User: The target is the lipid/polyisoprenoid-binding YceI-like domain-containing protein from Halomonas.

Target sequence: MRSLLLSALLLATPLWAQAAWQLSEDQSSVNYVSTKNNAVGEINTFGKVSGAIDAQESRVVIDLSSVDTGIDIRNERMQKMLFETEAFGEAVVTVPLGEEALSDLAVGELRRDTTTLSLTLHGETLELPADMQVVRLDESTLLIHSVSPVIVSAGDFGLGEGVEALREVAGLSSISSAVPVTFSLVFTQ

Starting minibinder sequence: MSEKEREYLQELYYQIFLALKGRPLALIEEDEKEILKIIEKLKKEYGVDVKFDEEGFKKRLKELAEKYKNDEKISSKFVIEVVKIVKELLN

The predicted pose of the binder on its target:
């Protein structure tokens, strides 16, 4: 059988577009805490986060230029001095929680998952412990959220000099290199 | 320190970072002139009355460039040291 329409459809749509689950940006958040002068914690967010769950893994992509500290000039300083977004525009997280691993999660079921995630940030890829819950809200909706924060060490990702530069510019006595990260992620199919 | 002075210093140090990071170290003498212009431009813009030891800066920047002579491009570490020098030379 000549399958030109089927072949044209496969050429027009990337294979990953057939992933079971897609991240709902509007219902999802990724947050991190910056701590200055050993005492003042501030919550920063990212305005553009995408992701998918395929057969083998969950993947989340964070647009680092979307960092939101509540102050425009501080957002710019985070982009230019810390993340270096012209060279390293995205952070990428993967977890071996794919459709196959989630196949026995019933509607209304909650599963605690203590695993490792792979974080690519600032050109470095490292594995970090993650403590999270997965909830099947209905047939077409998953919630994955952190239970305990993921702790990112800035020095492990070559961000130590950027943190020090921000500290000097701001006239602060310290900025913590240990960065708590939390997330609440909604995937739909 | 007044809020104007704090805002001036934060912006000054950020503009120094933008002016230097990733530039050829060989061009440091031209970049020195740009930093001096930034200091005075922002002083006027923010309406602050601070004094800067330009001759001290010139000397210390030259010494710093010699310390980093094996680098082709200005690193974040170099910029951090420049900012520290500027902090010490502002009154």
């Amino acid at each position: 059988m000549r399958s030109l329409l089927l072949s044209a459809l496969l050429l027009a749509t990337p294979l990953w577009a057939q992933a079971a689950w897609q991240l709902s940006e509007d219902q999802s958040s990724v947050n991190y805490v910056s701590t200055k002068n050993n005492a003042v914690g501030e919550i920063n967010t990212f305005g553009k986060v995408s992701g998918a769950i395929d057969a083998q893994e969950s993947r989340v992509v964070i647009d680092l230029s979307s960092v939101d500290t509540g102050i425009d000039i501080r957002n710019e300083r985070m982009q230019k001095m810390l993340f270096e977004t012209e060279a390293f525009g995205e952070a990428v997280v993967t977890v071996p929680l794919g459709e196959e691993a989630l196949s026995d999660l019933a509607v209304g079921e909650l599963r605690r998952d203590t695993t490792t995630l792979s974080l690519t940030l600032h050109g470095e890829t490292l594995e970090l412990p993650a403590d999270m819950q997965v909830v099947r809200l209905d047939e077409s909706t998953l919630l994955i959220h952190s239970v305990s924060p993921v702790i990112v060490s800035a020095g492990d990702f070559g961000l130590g000099e950027g943190v020090e530069a921000l500290r000097e510019v701001a006239g602060l006595s310290s900025i913590s290199s240990a960065v708590p990260v939390t997330f609440s992620l909604v995937f739909t199919q | 320190m007044s809020e104007k002075e704090r805002e001036y210093l934060q912006e000054l140090y950020y503009q120094i970072f933008l002016a230097l990071k990733g530039r050829p170290l060989a061009l440091i003498e031209e970049d020195e002139k740009e930093i001096l212009k930034i200091i005075e431009k922002l002083k006027k813009e923010y309406g602050v009355d601070v004094k800067f030891d330009e001759e001290g800066f010139k000397k210390r920047l030259k010494e710093l460039a010699e310390k980093y002579k094996n680098d082709e491009k200005i690193s974040s570490k170099f910029v951090i040291e420049v900012v520290k020098i500027v902090k010490e030379l502002l009154n």

Every binding outcome here is a prediction drawn from computed structures of the binder with its target, and nothing is measured.

What does Q10F do in the binder's first helix?

Expert: Q10F is predicted to impair binding severely. The binder's Gln10 rests against target Ala170 and hydrogen-bonds to its backbone. Phenylalanine cannot make that bond, which may explain the loss, but the variant has no reliably modelled position on the target to inspect. Gln10 stays.

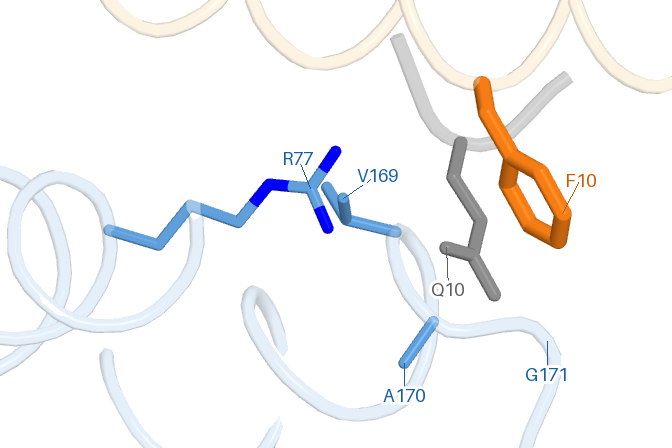
Q10F near target Arg77, Val169 and Ala170, with the old side chain in gray, the new one in orange and target residues in blue. Here and below, any dashes link polar atoms that lie close in one sampled model; a bond that most other predictions lack is treated as absent in the text.

User: What about F17R, further along that helix?

Expert: With F17R, the modelled interface deteriorates sharply. Binder Phe17 lies against target Met81 and Ala165, both nonpolar. Placing a charge there is probably costly, although the new complex is too uncertain to show where arginine goes. The change is dropped.

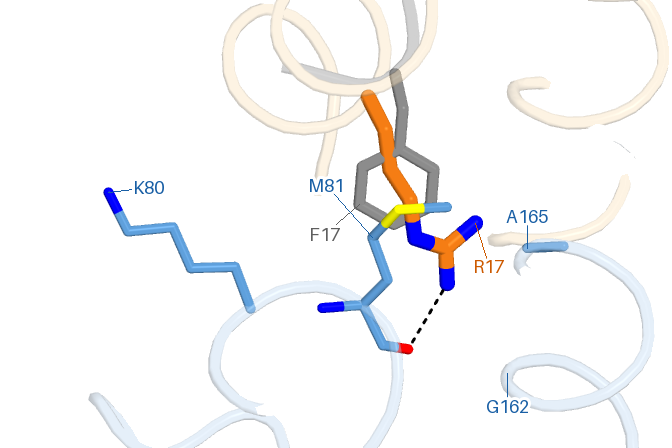
F17R beside target Lys80, Met81 and Ala165.

User: How does I80M fare in the fourth helix?

Expert: I80M leaves predicted binding about the same. Binder Ile80 touches target Glu164, Ala165 and Glu168, and methionine keeps the latter two. Nearby, binder Lys84 loses its contact with Glu168 but also escapes the like charge of target Arg167. These effects may offset each other, and the parent sequence keeps Ile80.

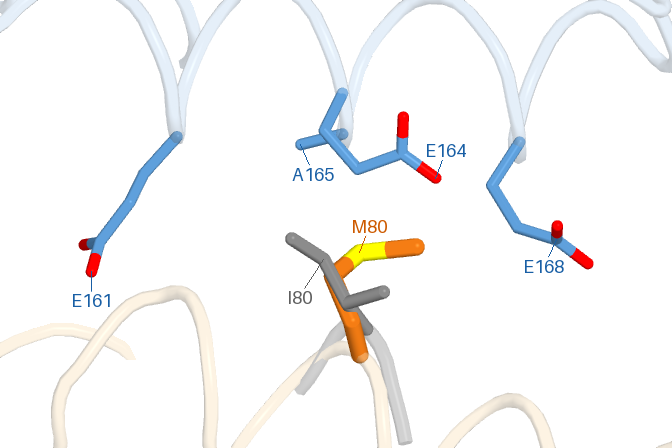
I80M among target Glu161, Glu164, Ala165 and Glu168.

User: And Y14Q, in the first helix?

Expert: Y14Q is predicted to impair binding greatly. Binder Tyr14 nestles among target Ile73, Glu76, Arg77 and Met81 and hydrogen-bonds to Glu76. Glutamine can form hydrogen bonds too, but it probably cannot replace the broad surface of the ring. No dependable arrangement emerges for this variant, and Tyr14 remains.

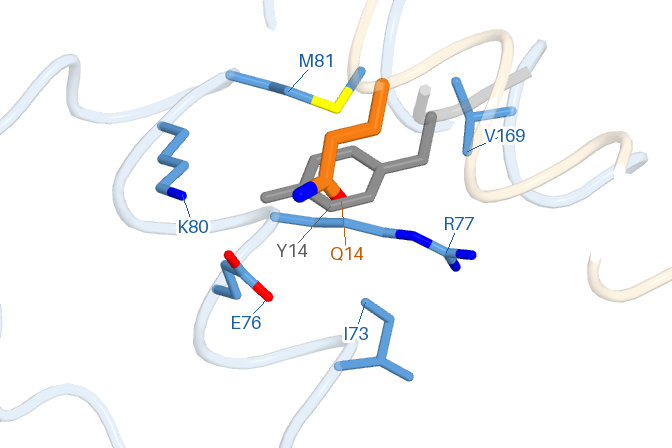
Y14Q with target Ile73, Glu76, Arg77 and Met81.

User: What happens with S76T, in the fourth helix?

Expert: The modelled interface improves greatly with S76T. Binder Ser76 only grazes target Glu161, whereas threonine sits against it. The added methyl group plausibly fills a small gap while preserving the hydroxyl. Binder Phe17 loses its contact with target Ala165, so the contacts only partly explain a gain this large. S76T enters the parent sequence.

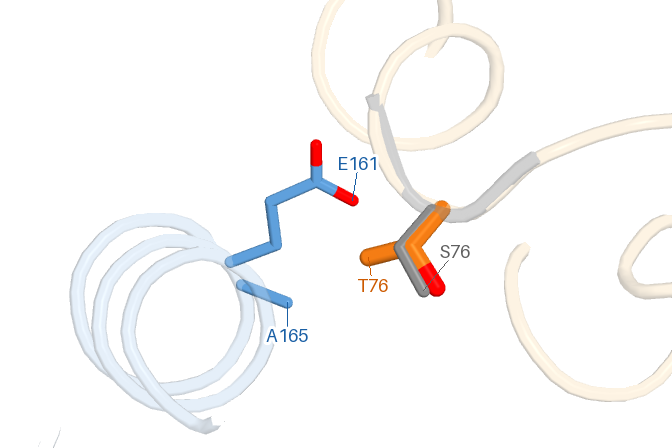
S76T next to target Glu161 and Ala165.

User: What does Y13L do on that background?

Expert: Y13L is predicted to improve binding. In the binder's first helix, leucine touches target Val169 just as tyrosine does, and binder Phe17 regains its contact with target Ala165. A smaller, wholly nonpolar side chain may suit the valine and let the neighboring ring settle. Leu13 is carried forward with Thr76.

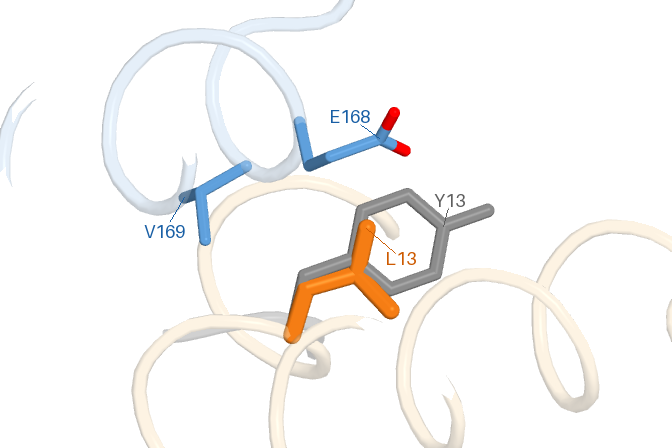
Y13L beside target Glu168 and Val169.

User: How does I80Y compare with this parent sequence?

Expert: I80Y makes the modelled interface deteriorate badly. Binder Ile80 now contacts target Glu164 and Ala165, while tyrosine reaches only Glu164. Binder Lys87 also loses a hydrogen bond to the backbone of target Glu168, and a salt bridge gained between binder Lys21 and target Glu84 does not compensate. The ring may be too bulky to fit against Ala165. Ile80 stays.

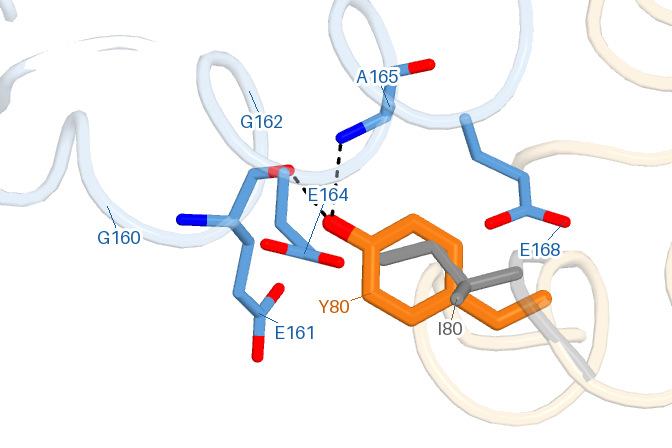
I80Y among target Glu161, Glu164, Ala165 and Glu168.

User: And I80K at the same position?

Expert: I80K is also predicted to impair binding severely. Lysine forms a salt bridge with target Glu164, but it leaves Ala165 and approaches the positive Arg167. Contacts shift elsewhere too: binder Tyr14 trades target Ile73 for Val169, and binder Leu18 and Thr76 lose target Lys80 and Glu161, respectively. The charge pair seems not to repay the repulsion and disturbed packing, and the change is dropped.

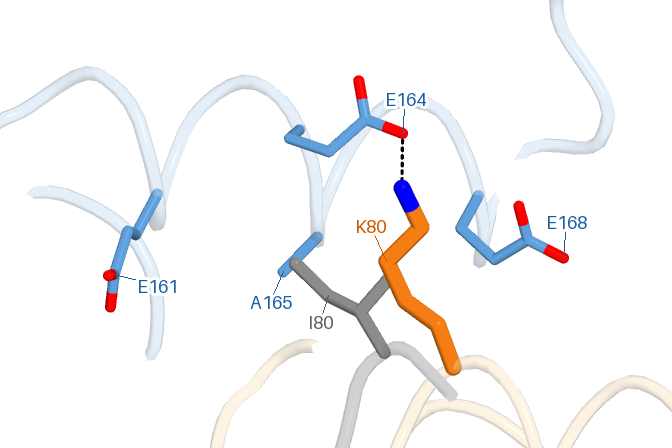
I80K with target Glu161, Glu164, Ala165 and Glu168.

User: What comes of Q10D/F17W, both in the first helix?

Expert: Under Q10D/F17W, the modelled interface deteriorates greatly. Aspartate may be too short to replace binder Gln10's bond to target Ala170, and tryptophan may crowd the spot that binder Phe17 occupies against target Met81 and Ala165. The new contacts cannot be read with confidence, and neither change is isolated. The parent sequence stands.

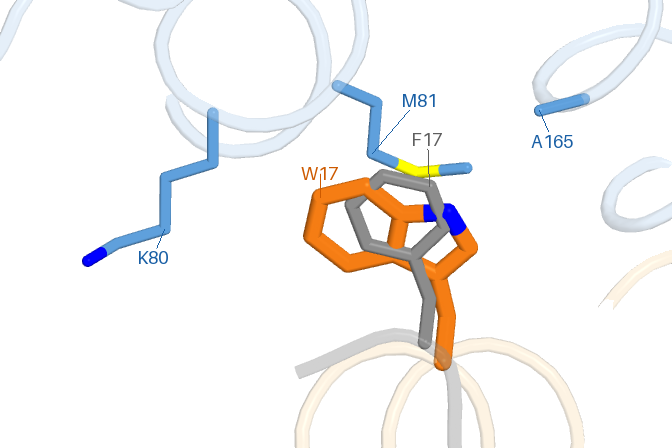
F17W near target Lys80, Met81 and Ala165.

User: What does I80N do?

Expert: Predicted binding is essentially unchanged by I80N. Asparagine gives up isoleucine's contact with target Glu164, keeps Ala165, and hydrogen-bonds to the side chain and backbone of Glu161. Elsewhere, binder Lys21 gains a salt bridge to target Glu84, while binder Glu11 loses one to target Arg77. Both tolerated replacements keep touching Ala165 and both damaging ones do not, suggesting that fit there matters more than hydrophobicity. Ile80 is retained.

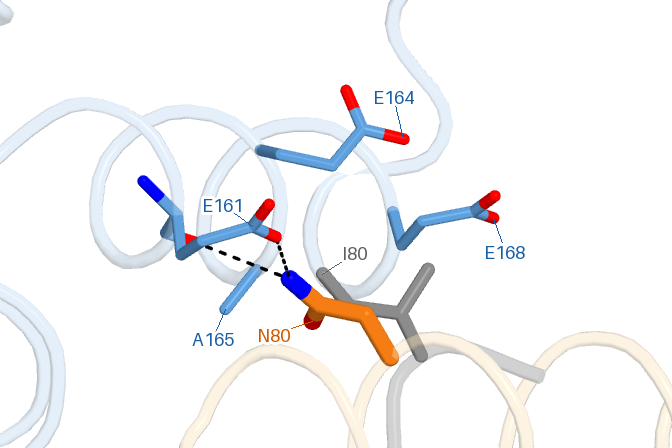
I80N beside target Glu161, Glu164 and Ala165.

User: How about the trial with Y14W/T76H?

Expert: Y14W/T76H is predicted to impair binding heavily. Binder Trp14 covers the same target residues as tyrosine but lacks its hydrogen bond to target Glu76. Binder His76 leaves threonine's partner, target Glu161, to touch Met81 and bond to its backbone. The salt bridge from binder Glu11 to target Arg77 also disappears. The binder may be sitting differently, but this trial alone cannot say which change is responsible. Neither is kept.

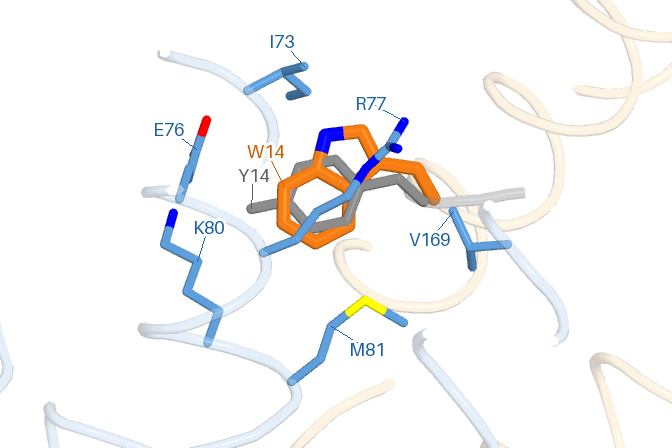
Y14W among target Ile73, Glu76, Arg77, Lys80 and Met81.

User: What is the outcome of Q10E/T76S?

Expert: The modelled interface deteriorates with Q10E/T76S. Binder Glu10 still touches target Ala170 and gains a salt bridge to Arg77, but glutamine's bond to the Ala170 backbone is gone. Binder Ser76 still contacts target Glu161, while binder Tyr14 loses target Ile73. Reversing the favorable S76T plausibly contributes, though the share of each change is unknown. Gln10 and Thr76 stay.

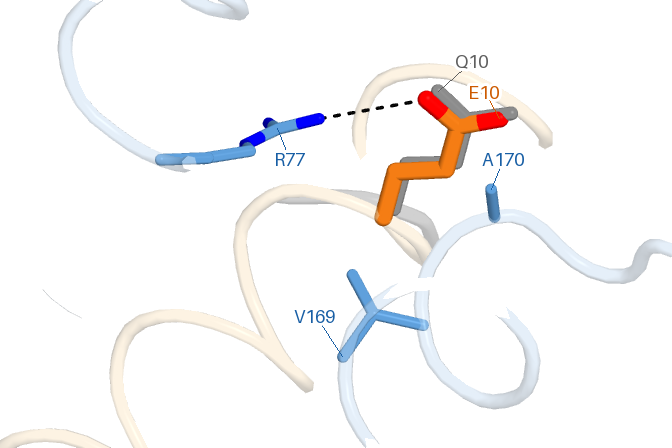
Q10E near target Arg77, Val169 and Ala170.

User: And F17I/K21F?

Expert: F17I/K21F is predicted to impair binding drastically. It removes the binder ring that meets target Met81 and Ala165, along with a loop lysine that only brushes target Glu84 in the parent sequence. Losing the ring seems the likelier cause, but the changes come together and yield no trustworthy complex. Both are discarded.

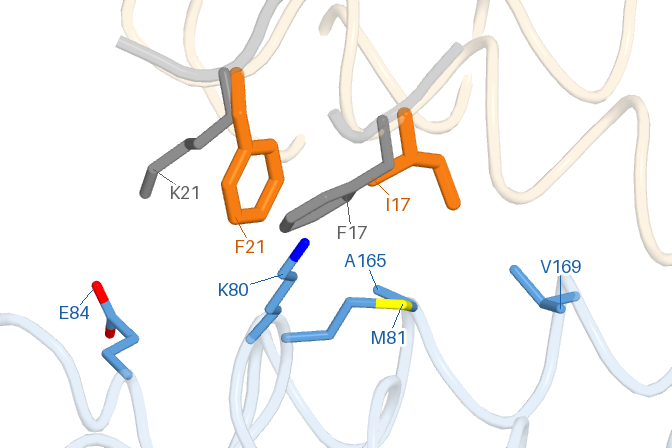
F17I/K21F with target Lys80, Met81, Glu84 and Ala165.

User: What does E11D/V83M do?

Expert: E11D/V83M is predicted to improve binding. In the binder's fourth helix, Met83 keeps valine's contact with target Glu168 and extends to Val169. In its first helix, the shorter Asp11 loses the salt bridge to target Arg77 and hardly reaches it. Binder Phe17 also loses target Ala165, and binder Lys87 its bond to the Glu168 backbone. The added nonpolar contact may outweigh these losses, although neither change is tested alone. Both join the parent sequence.

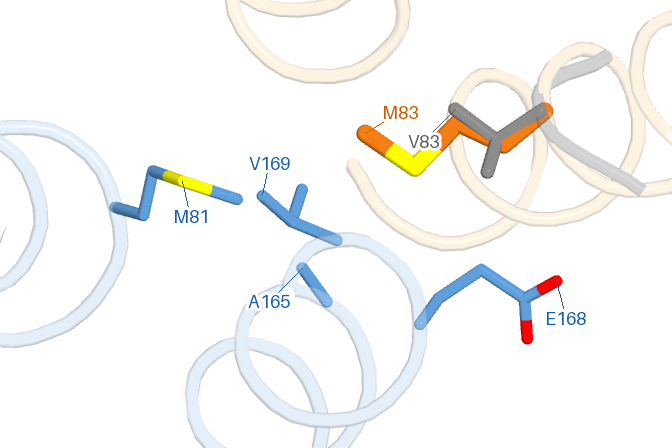
V83M beside target Met81, Ala165, Glu168 and Val169.

User: How does Y14W fare by itself?

Expert: The modelled interface holds about steady with Y14W. Like tyrosine, tryptophan lies against target Ile73, Glu76, Arg77, Lys80 and Met81, though without the hydrogen bond to Glu76. Binder Phe17 takes over binder Leu18's contact with target Lys80. Aromatic coverage thus appears to matter more than that bond. This also points to T76H as the likelier problem in Y14W/T76H, although the background differs. Tyr14 stays.

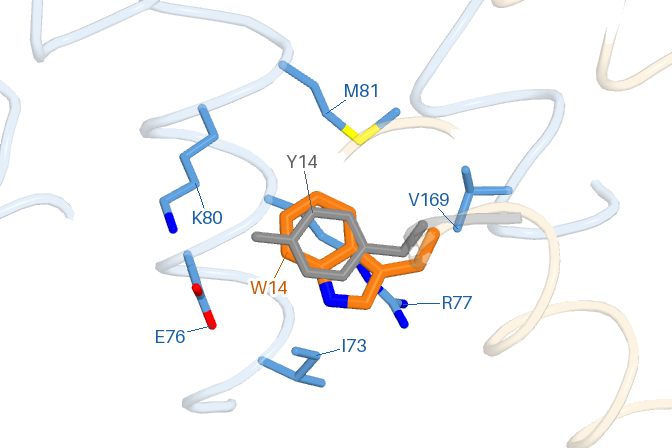
Y14W with target Ile73, Glu76, Arg77, Lys80 and Met81.

User: Which design ranks best overall, and what does this target want from a binder?

Expert: The best design carries E11D/Y13L/S76T/V83M. Its modelled interface improves greatly over the start and is predicted with confidence.

Final sequence: MSEKEREYLQDLLYQIFLALKGRPLALIEEDEKEILKIIEKLKKEYGVDVKFDEEGFKKRLKELAEKYKNDEKISTKFVIEVMKIVKELLN

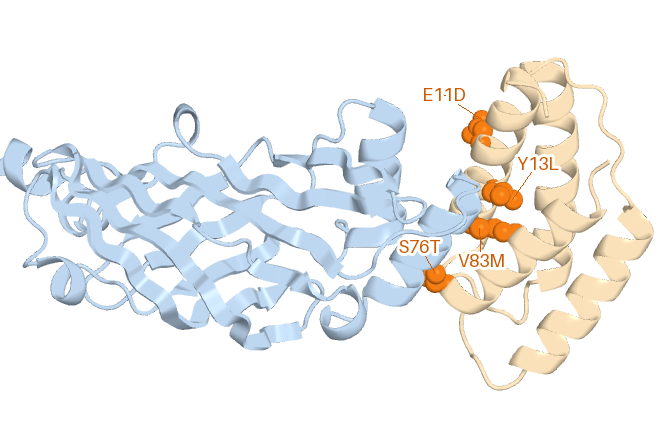
The whole final complex, with the target in pale blue, the binder in pale orange and the E11D/Y13L/S76T/V83M side chains as orange spheres.

The predictions favor close packing of the binder's first and fourth helices against the target's helical stretches from Ile73 to Met81 and from Glu161 to Ala170. In the first helix, they favor a large aromatic residue at position 14, either tyrosine or tryptophan, with phenylalanine at 17 against target Met81 and leucine at 13 against target Val169. Glutamine at 10 supplies a hydrogen bond to the target backbone at Ala170.

In the fourth helix, they favor threonine at 76 against target Glu161. Position 80 accepts isoleucine, methionine or asparagine, all of which reach target Ala165. Methionine at 83 extends to target Val169 and is favored at least alongside aspartate at 11. Binder Lys77 and Lys87 form salt bridges with target Glu161 and Glu168, respectively, though no trial tests their importance.

The predictions argue against phenylalanine at 10, glutamine at 14, arginine at 17, tyrosine or lysine at 80, and probably histidine at 76. Across these variants, they tend to reward a snug fit more than an added salt bridge.